A tyrosine on a β-strand, flanked by two arginines, distinguishes this site on the DUF4911 domain-containing protein from Humidesulfovibrio. The site also includes hydrophobic side chains and an acidic stretch running from a strand into a loop.

Target sequence, possibly one domain of the protein: MRSVRMYVRLPRAQVALFRFLLEACEGLALFTSLGSDADGREVLCLRCAPGAEAELRAFLSRARGECGAEMLGCGERCAAPARR

Starting antibody Fv: VH: EVQLQESGPSLVKPSQTLSLTCSVTGDSVTSGWYSWIRKFPGNKLEYMGYIFPSGDTFYHPSLKSRISITRDTSKNQHYLQLSSVTTEDTATYYCANSGGRYWGEGTLVTVSA VL: DIVLTQSPATLSVTPGDSVSLSCRASQSVGRDLHWYQQKSHESPRLLIKYANKLLSGIPSRFSGSGSGTDFTLSINSVETEDFGMYFCQQDRGLPYTFGGGTKLEIK

Folding the sequences together gives this model.
Amino acid sequence: MRSVRMYVRLPRAQVALFRFLLEACEGLALFTSLGSDADGREVLCLRCAPGAEAELRAFLSRARGECGAEMLGCGERCAAPARR
Amino acid sequence: EVQLQESGPSLVKPSQTLSLTCSVTGDSVTSGWYSWIRKFPGNKLEYMGYIFPSGDTFYHPSLKSRISITRDTSKNQHYLQLSSVTTEDTATYYCANSGGRYWGEGTLVTVSA
Amino acid sequence: DIVLTQSPATLSVTPGDSVSLSCRASQSVGRDLHWYQQKSHESPRLLIKYANKLLSGIPSRFSGSGSGTDFTLSINSVETEDFGMYFCQQDRGLPYTFGGGTKLEIK
Repeated sequence: MRSVRMYVRLPRAQVALFRFLLEACEGLALFTSLGSDADGREVLCLRCAPGAEAELRAFLSRARGECGAEMLGCGERCAAPARR
Repeated sequence: EVQLQESGPSLVKPSQTLSLTCSVTGDSVTSGWYSWIRKFPGNKLEYMGYIFPSGDTFYHPSLKSRISITRDTSKNQHYLQLSSVTTEDTATYYCANSGGRYWGEGTLVTVSA
Repeated sequence: DIVLTQSPATLSVTPGDSVSLSCRASQSVGRDLHWYQQKSHESPRLLIKYANKLLSGIPSRFSGSGSGTDFTLSINSVETEDFGMYFCQQDRGLPYTFGGGTKLEIK
């Protein structure tokens, strides 16, 4: 079963806070840094189980306010069919 | 200074694979994002895909079944492959860095029988 | 995909005229909207990042404004080297997209 991939961008200085907040959600997703752009914005690839996609999206909505995290888009499995 | 240069054939037959090389000087292919962009007749620009410092890629959804972007760190080069081309793939192809400050000169690829 | 709509498609002016080029996004891009110039037989040249931040080396007659969905590139007193294509580009959402362009041409 392939994981769901989401691409999230935030200021590099906020990555540590983002990681802290994500780790508090006990295994919701793995994240990998894909690197910074020329303007110091870090892109992360988040991976979760398909059943966790709705919870991950809820987390990202809160992280937008707290860390400036913006979802740039999804990989192949980032359709929004099931929210559960 | 960072410089990018595209190279490859200028004429490709329908159903074949278009293959282009982006040679990078003044920067490492692993230290930043690179992208392939094409400009169609009629002045329409399209991001085709991206390769990140990690080596991960993101492709335009309309191309994802036909596109591959790879790199060779020892040669400091990125590569574009686009399979099953048609005349609608005729365009000028560019490589560019993230941020958009550095672009190659572009190379016109014509798909014609 | 986030669609960027540029208007007008063509703008015919005399050198010395001041002009404004419009870019409208299909959804908010915040200030993640950038402007490029492309002259015949050249690669795109970045003019403005983040709606209004002029890059070093770009003449001060260029300026940008807007946020969200409506953006404007302004050229005060067009010079002969300014004729060519102008594109807006967003990097708020993947895939990144360009507008259809505005051709600035001599009247």

Structures and binding effects alike came from computation, not experiment. Numbering is sequential along each chain; antibody residues are marked VH or VL, and unmarked residues belong to the target.

Initially, CDR-H2 lay against Tyr7, Leu34 and Gly35. VL Asp32 and VL Asp91 paired with Arg9 and Arg41, while VL Leu94 rested on Tyr7 and Leu72.

## Mutant 1

Combining VH p.Phe52Tyr and VH p.Ser54Thr in CDR-H2 caused a large predicted loss. Both original residues had contacted Leu34. An added hydroxyl or methyl group may have crowded that surface, but the mutant could not be placed reliably on the target, leaving the cause unresolved.

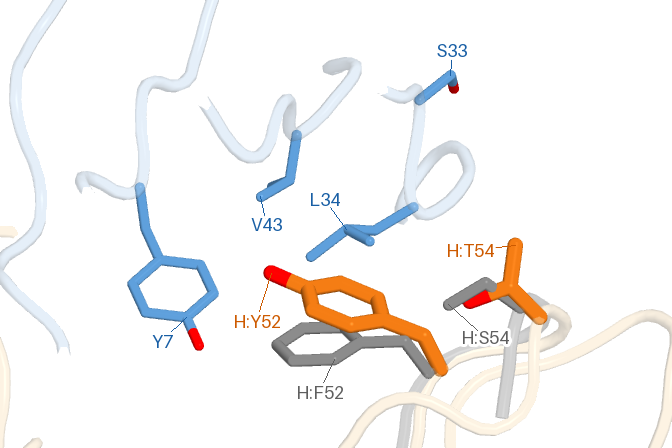
VH p.Phe52Tyr and VH p.Ser54Thr, with old side chains gray, new ones orange, and target Tyr7, Ser33, Leu34 and Val43 blue. These views use one predicted model apiece and draw its polar contacts as dashes; the text counts only contacts that most of the models share.

## Mutant 2

VH p.Gly99Ser in CDR-H3 was predicted to be tolerated. Serine, like glycine, only grazed Ala38, suggesting room for a small side chain but little for it to do. The starting Fv remained the working design.

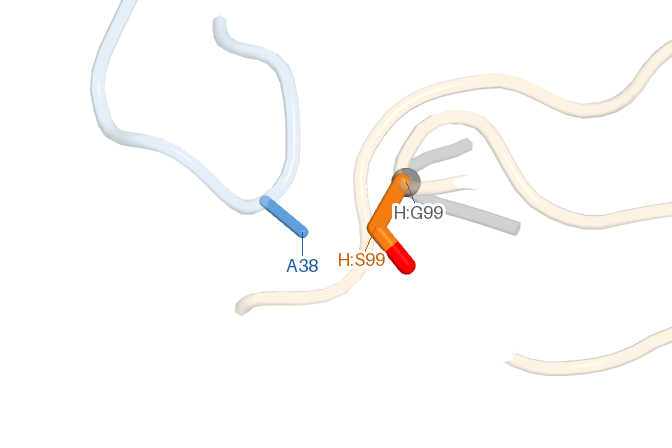
VH p.Gly99Ser beside target Ala38.

## Mutant 3

Predicted binding was much weaker with VH p.Ser54Glu in CDR-H2, VL p.Lys49Arg in the framework and VL p.Leu94Met in CDR-L3. The glutamate gained a salt bridge to Arg47, but the arginine did not reproduce lysine's bridge to Asp39. Methionine lost the Tyr7 contact and the backbone hydrogen bond to Leu72, and CDR-H2 gave up some packing on Leu34 and Gly35. These losses apparently outweighed the new charge pair.

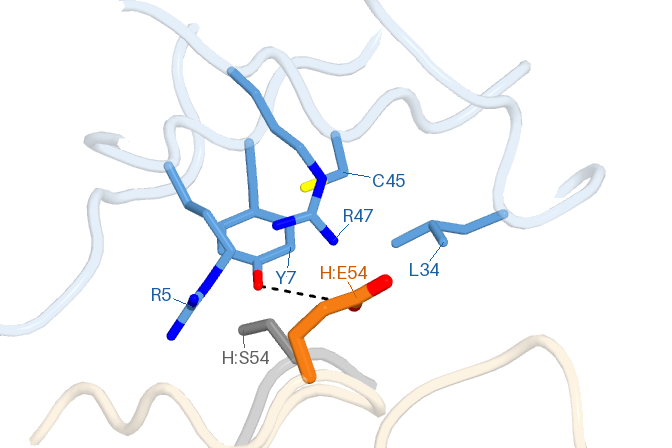
VH p.Ser54Glu with target Arg5, Tyr7, Leu34, Cys45 and Arg47.

## Mutant 4

The Fv carrying VH p.Phe58Leu in CDR-H2 and VL p.Arg92Trp in CDR-L3 was less likely to bind, by the model. Leucine still touched Tyr7, and tryptophan lay against Glu70 without arginine's salt bridge. The missing charge was a plausible cause, although the smaller side chain on Tyr7 could also have contributed.

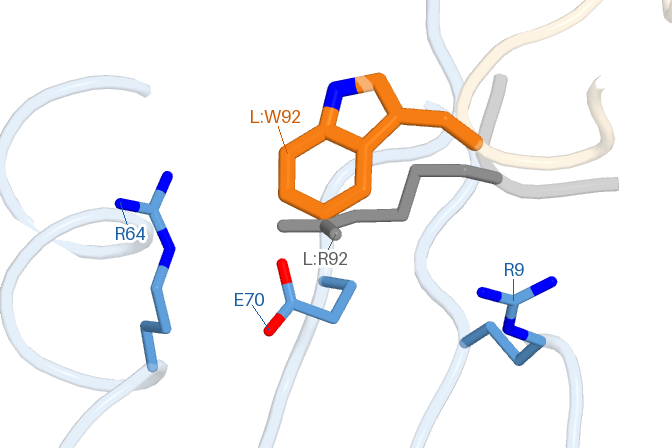
VL p.Arg92Trp with target Arg9, Arg64 and Glu70.

## Mutant 5

Reversing a CDR-H3 charge with VH p.Arg101Glu left predicted binding essentially unchanged. Neither side chain engaged the target consistently, which probably explained the indifference. The mutation was not retained.

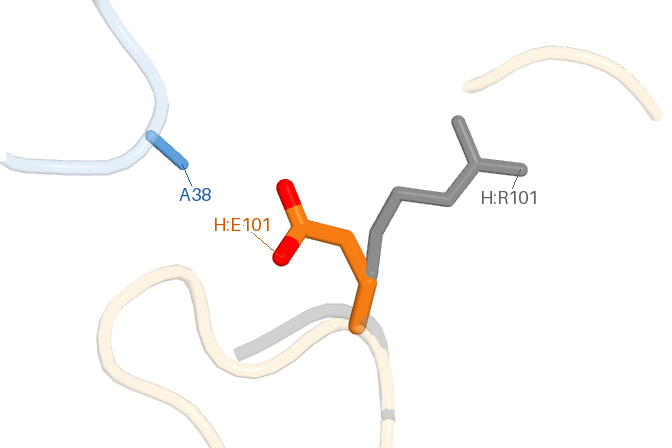
VH p.Arg101Glu with target Ala38.

## Mutant 6

In CDR-L1, VL p.Asp32Asn was predicted to be neutral. Salt bridges to Arg9 and Arg41 gave way to a hydrogen bond with Arg41. A similarly sized amide may have sufficed because VL Asp91 still paired with both arginines. The working design kept its aspartate.

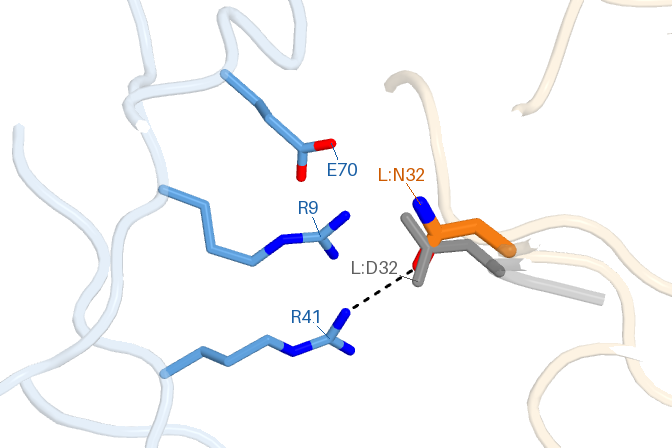
VL p.Asp32Asn with target Arg9, Arg41 and Glu70.

## Mutant 7

The CDR-H2 pair VH p.Pro53Gln and VH p.Phe58Glu brought no appreciable predicted change and was set aside. Both positions kept their packing partners. Glutamine added hydrogen bonds to the backbone of Leu34 and Ser36, while glutamate paired with Arg5 and hydrogen-bonded to Tyr7. Polar groups must shed water to make such bonds, a cost that may have cancelled the benefit.

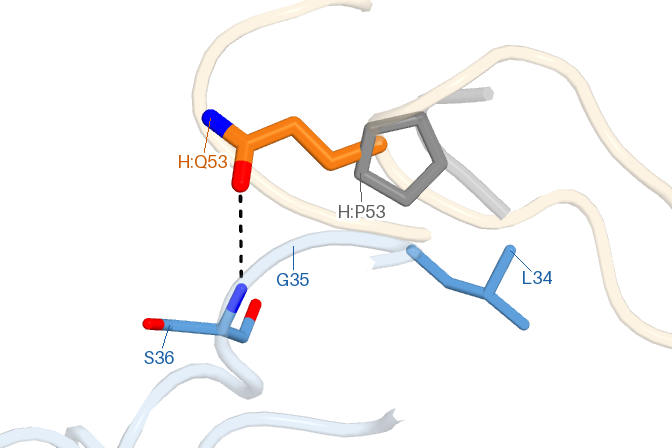
VH p.Pro53Gln along target Leu34, Gly35 and Ser36.

## Mutant 8

A predicted loss followed VH p.Pro53Lys with VH p.Asp56Leu, both in CDR-H2. The replacements still met Gly35 and Leu34, respectively, but the Fv shifted, separating VL Leu94 from Tyr7 and bringing VL Asp91 near the similarly charged Asp39. The penalty may therefore have arisen away from the mutations.

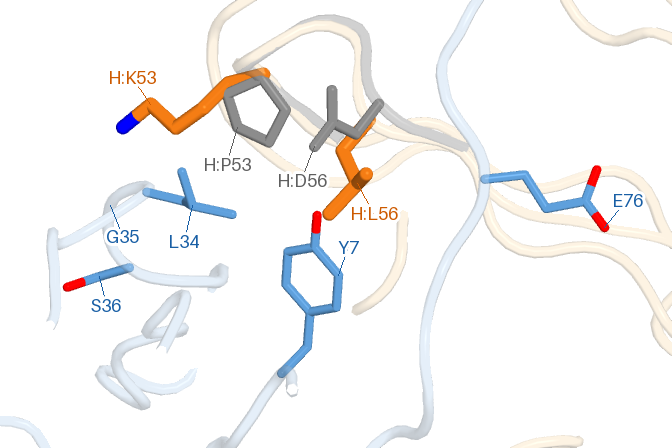
VH p.Pro53Lys and VH p.Asp56Leu with target Tyr7, Leu34 and Gly35.

## Mutant 9

VH p.Trp33Tyr in CDR-H1 produced a predicted gain. Tryptophan had leaned on Val43; tyrosine lay against Asp37 instead, and VH Phe52 took over the Val43 contact. The smaller, hydroxyl-bearing ring seemed to suit the polar end of the strand while leaving the valine to a hydrophobic neighbor. This mutant became the working design.

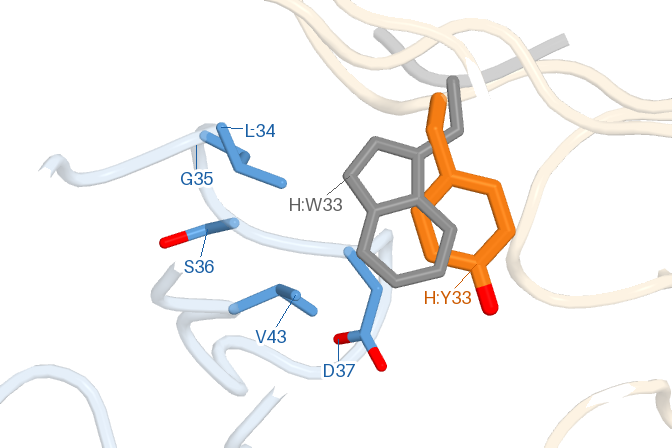
VH p.Trp33Tyr with target Leu34 through Asp37 and Val43.

## Mutant 10

With VH p.Gly32His, VH p.Phe58Met and VH p.Gly99Ser, one in each VH CDR, predicted binding was stronger. Histidine covered Asp37 and Ala38 where glycine had only brushed Ser36. Methionine preserved the Tyr7 contact, and serine stayed peripheral. The added histidine surface offered a plausible explanation, but its effect was not isolated. All three mutations entered the working design.

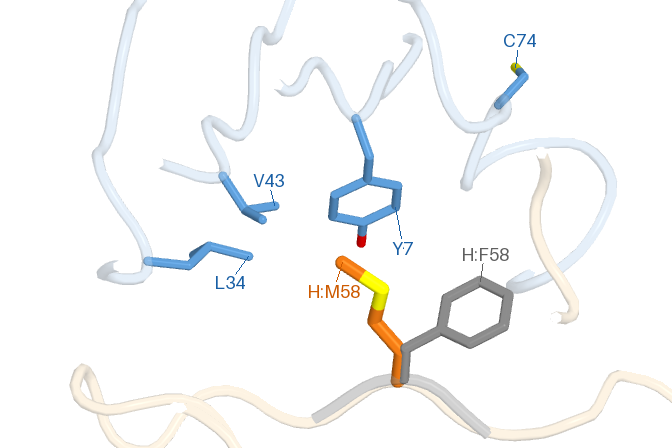
VH p.Phe58Met with target Tyr7, Leu34, Val43 and Cys74.

## Mutant 11

Together, VH p.Tyr33Gly in CDR-H1 and VH p.Pro53Ala in CDR-H2 were predicted to be severely damaging. Glycine lost tyrosine's packing on Asp37 and its backbone hydrogen bond with Ser36, alanine scarcely reached Gly35, and the Fv moved. Both mutations removed surface and increased backbone freedom, which probably loosened the fit along this strand.

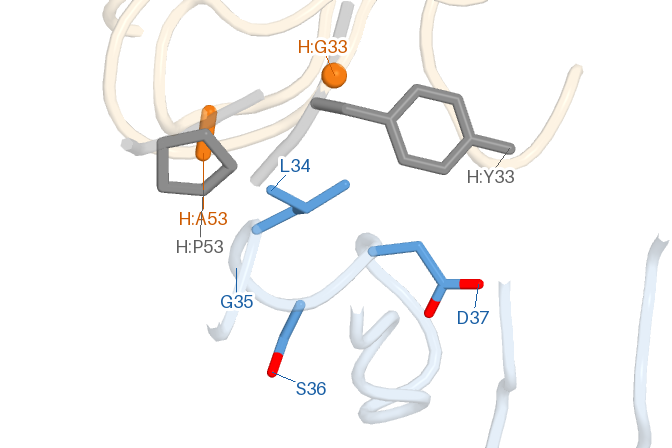
VH p.Tyr33Gly and VH p.Pro53Ala along target Leu34 through Asp37.

## Mutant 12

The CDR-H3 mutation VH p.Ser98Tyr made the Fv far less likely to bind, by the model. Serine had contacted Asp37 and hydrogen-bonded to the Ala38 backbone. Tyrosine touched both residues but lost the bond, and VH His32 left them as the Fv shifted. The bulky ring apparently displaced its neighbor without placing its hydroxyl where serine's had been.

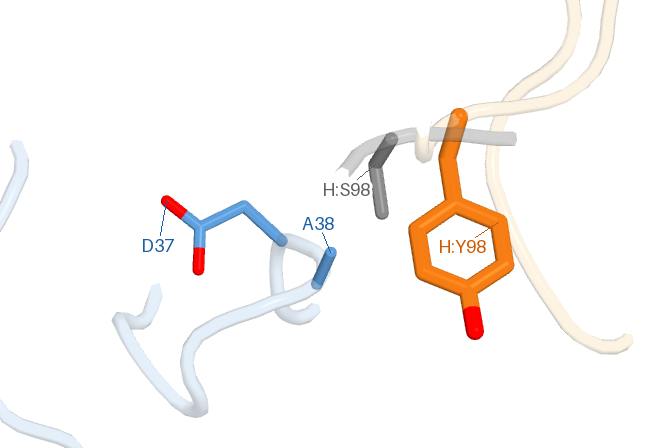
VH p.Ser98Tyr beside target Asp37 and Ala38.

## Mutant 13

VH p.His32Tyr in CDR-H1, VH p.Ser98Ala in CDR-H3 and VL p.Asp32Val in CDR-L1 gave a large predicted loss. In a shifted complex, the new tyrosine lay along Gly35 through Asp37, alanine lacked the bond to Ala38, and valine could not pair with Arg9 or Arg41. Removing polar partners from both chains probably cost more than the ring could repay.

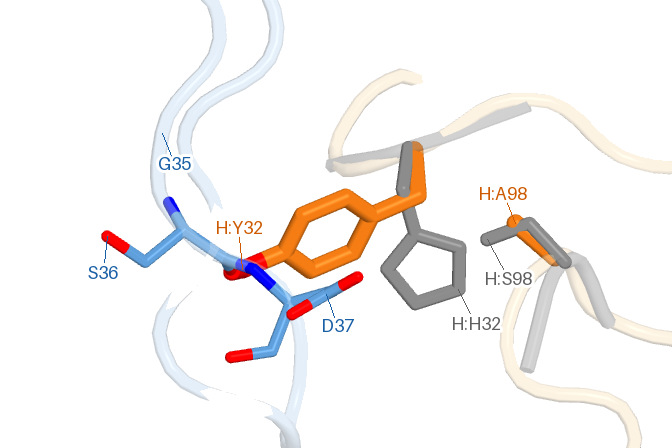
VH p.His32Tyr and VH p.Ser98Ala with target Gly35, Ser36 and Asp37.

## Mutant 14

After VH p.Phe52His in CDR-H2, VL p.Asp32Ser in CDR-L1 and VL p.Arg92Ser in CDR-L3, predicted binding was much weaker. Histidine retained phenylalanine's contacts with Leu34 and Val43, but the short serines forfeited salt bridges to Arg9, Arg41 and Glu70, and the Fv changed position. Lost reach in VL, a more polar ring on the hydrophobic patch, or both could have been responsible.

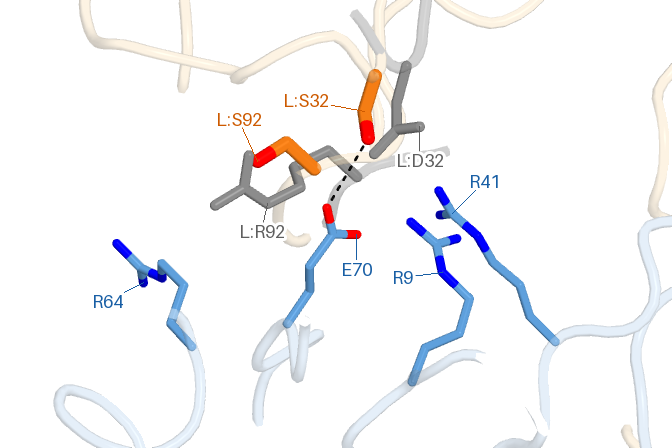
VL p.Asp32Ser and VL p.Arg92Ser with target Arg9, Arg41, Arg64 and Glu70.

## Mutant 15

On its own, VH p.Ser98Ala was predicted to be highly damaging. Deleting the hydroxyl removed the hydrogen bond to Ala38; the Fv shifted, and both this residue and VH His32 lost contact with Asp37. Since a smaller and a larger replacement had each fared badly, serine's precisely placed hydroxyl appeared to matter beyond size alone.

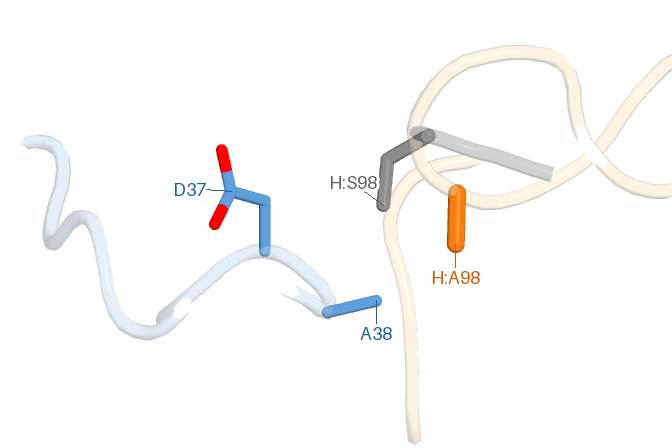
VH p.Ser98Ala beside target Asp37 and Ala38.

## Mutant 16

Pairing VH p.Asp56Tyr in CDR-H2 with VL p.Gly93Arg in CDR-L3 was predicted to be advantageous. Aspartate had contacted only Leu34; tyrosine also packed against Tyr7 and hydrogen-bonded to Arg5 and Tyr7, suggesting a good match for this partly polar surface. Arginine bonded to the Met71 backbone where glycine had merely skimmed Leu72. Their contributions were not separated, and both joined the working design.

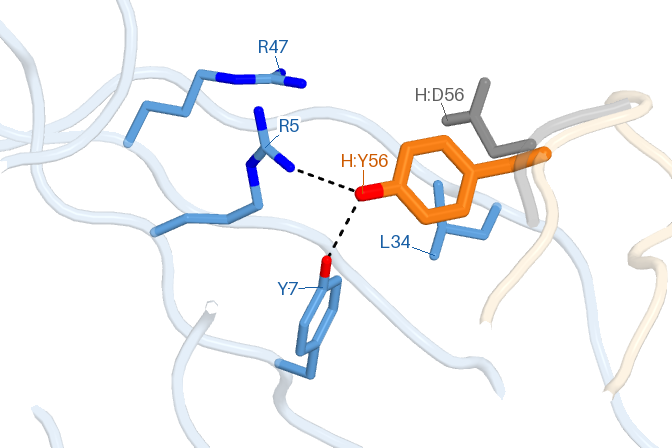
VH p.Asp56Tyr with target Arg5, Tyr7, Leu34 and Arg47.

## Mutant 17

VH p.Phe52Val and VH p.Tyr56Leu in CDR-H2, with VL p.Asp91Glu in CDR-L3, led to a large predicted loss. No dependable arrangement of the complex emerged, so only the former contacts offered clues. The mutations removed aromatic rings from Leu34, Val43 and Tyr7 and lengthened an acidic side chain already paired with Arg9 and Arg41. Any of these might have disrupted the fit.

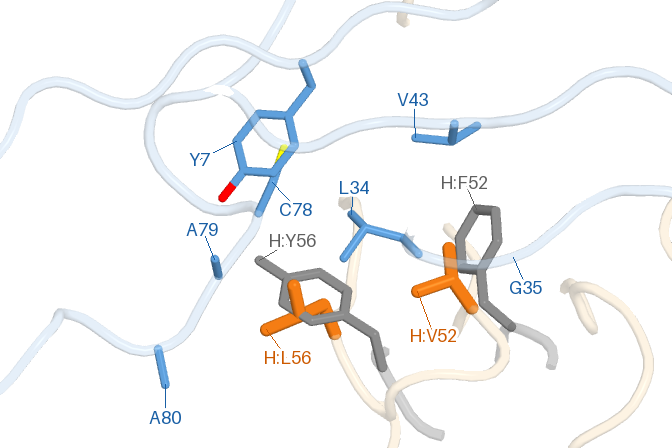
VH p.Phe52Val and VH p.Tyr56Leu with target Tyr7, Leu34, Gly35 and Val43.

## The resulting design

Mutant 16 was the best overall, with much stronger predicted binding than the starting Fv. It carried VH p.Gly32His, p.Trp33Tyr, p.Asp56Tyr, p.Phe58Met and p.Gly99Ser, together with VL p.Gly93Arg.

Final sequence: VH: EVQLQESGPSLVKPSQTLSLTCSVTGDSVTSHYYSWIRKFPGNKLEYMGYIFPSGYTMYHPSLKSRISITRDTSKNQHYLQLSSVTTEDTATYYCANSSGRYWGEGTLVTVSA VL: DIVLTQSPATLSVTPGDSVSLSCRASQSVGRDLHWYQQKSHESPRLLIKYANKLLSGIPSRFSGSGSGTDFTLSINSVETEDFGMYFCQQDRRLPYTFGGGTKLEIK

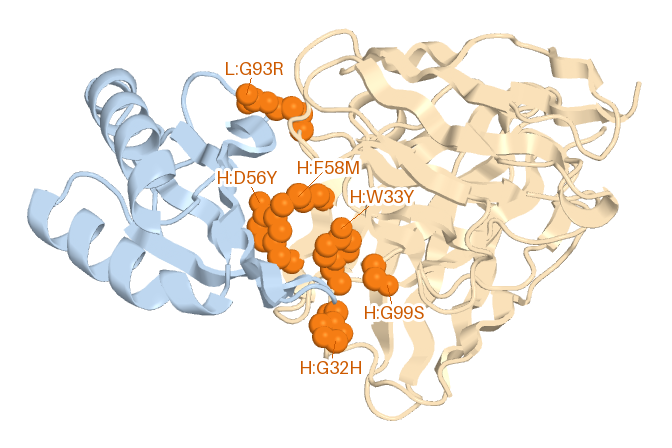
The final complex, with the target pale blue, the Fv pale orange and side chains that differ from the start as orange spheres.

Around Asp37 and Ala38, the predictions favored VH Tyr33 and the small hydroxyl side chain of VH Ser98, both supported by single mutations, with VH His32 alongside. Over Tyr7, Leu34 and Val43, they favored aromatic and hydrophobic cover from VH Phe52, VH Tyr56, VH Met58 and VL Leu94, although that evidence came from combined mutations. The preferred VL surface set VL Asp91 and an aspartate or asparagine at VL position 32 against Arg9 and Arg41, VL Lys49 against Asp39, VL Arg92 against Glu70, and VL Arg93 against the Met71 backbone.

The predictions argued against enlarging VH Ser98 or removing its hydroxyl, and against combinations that replaced VH Phe52 or VH Ser54, trimmed the side chains lining Gly35 through Asp37, or stripped VL of its charged partners. They favored added contacts that left the Fv seated where it was.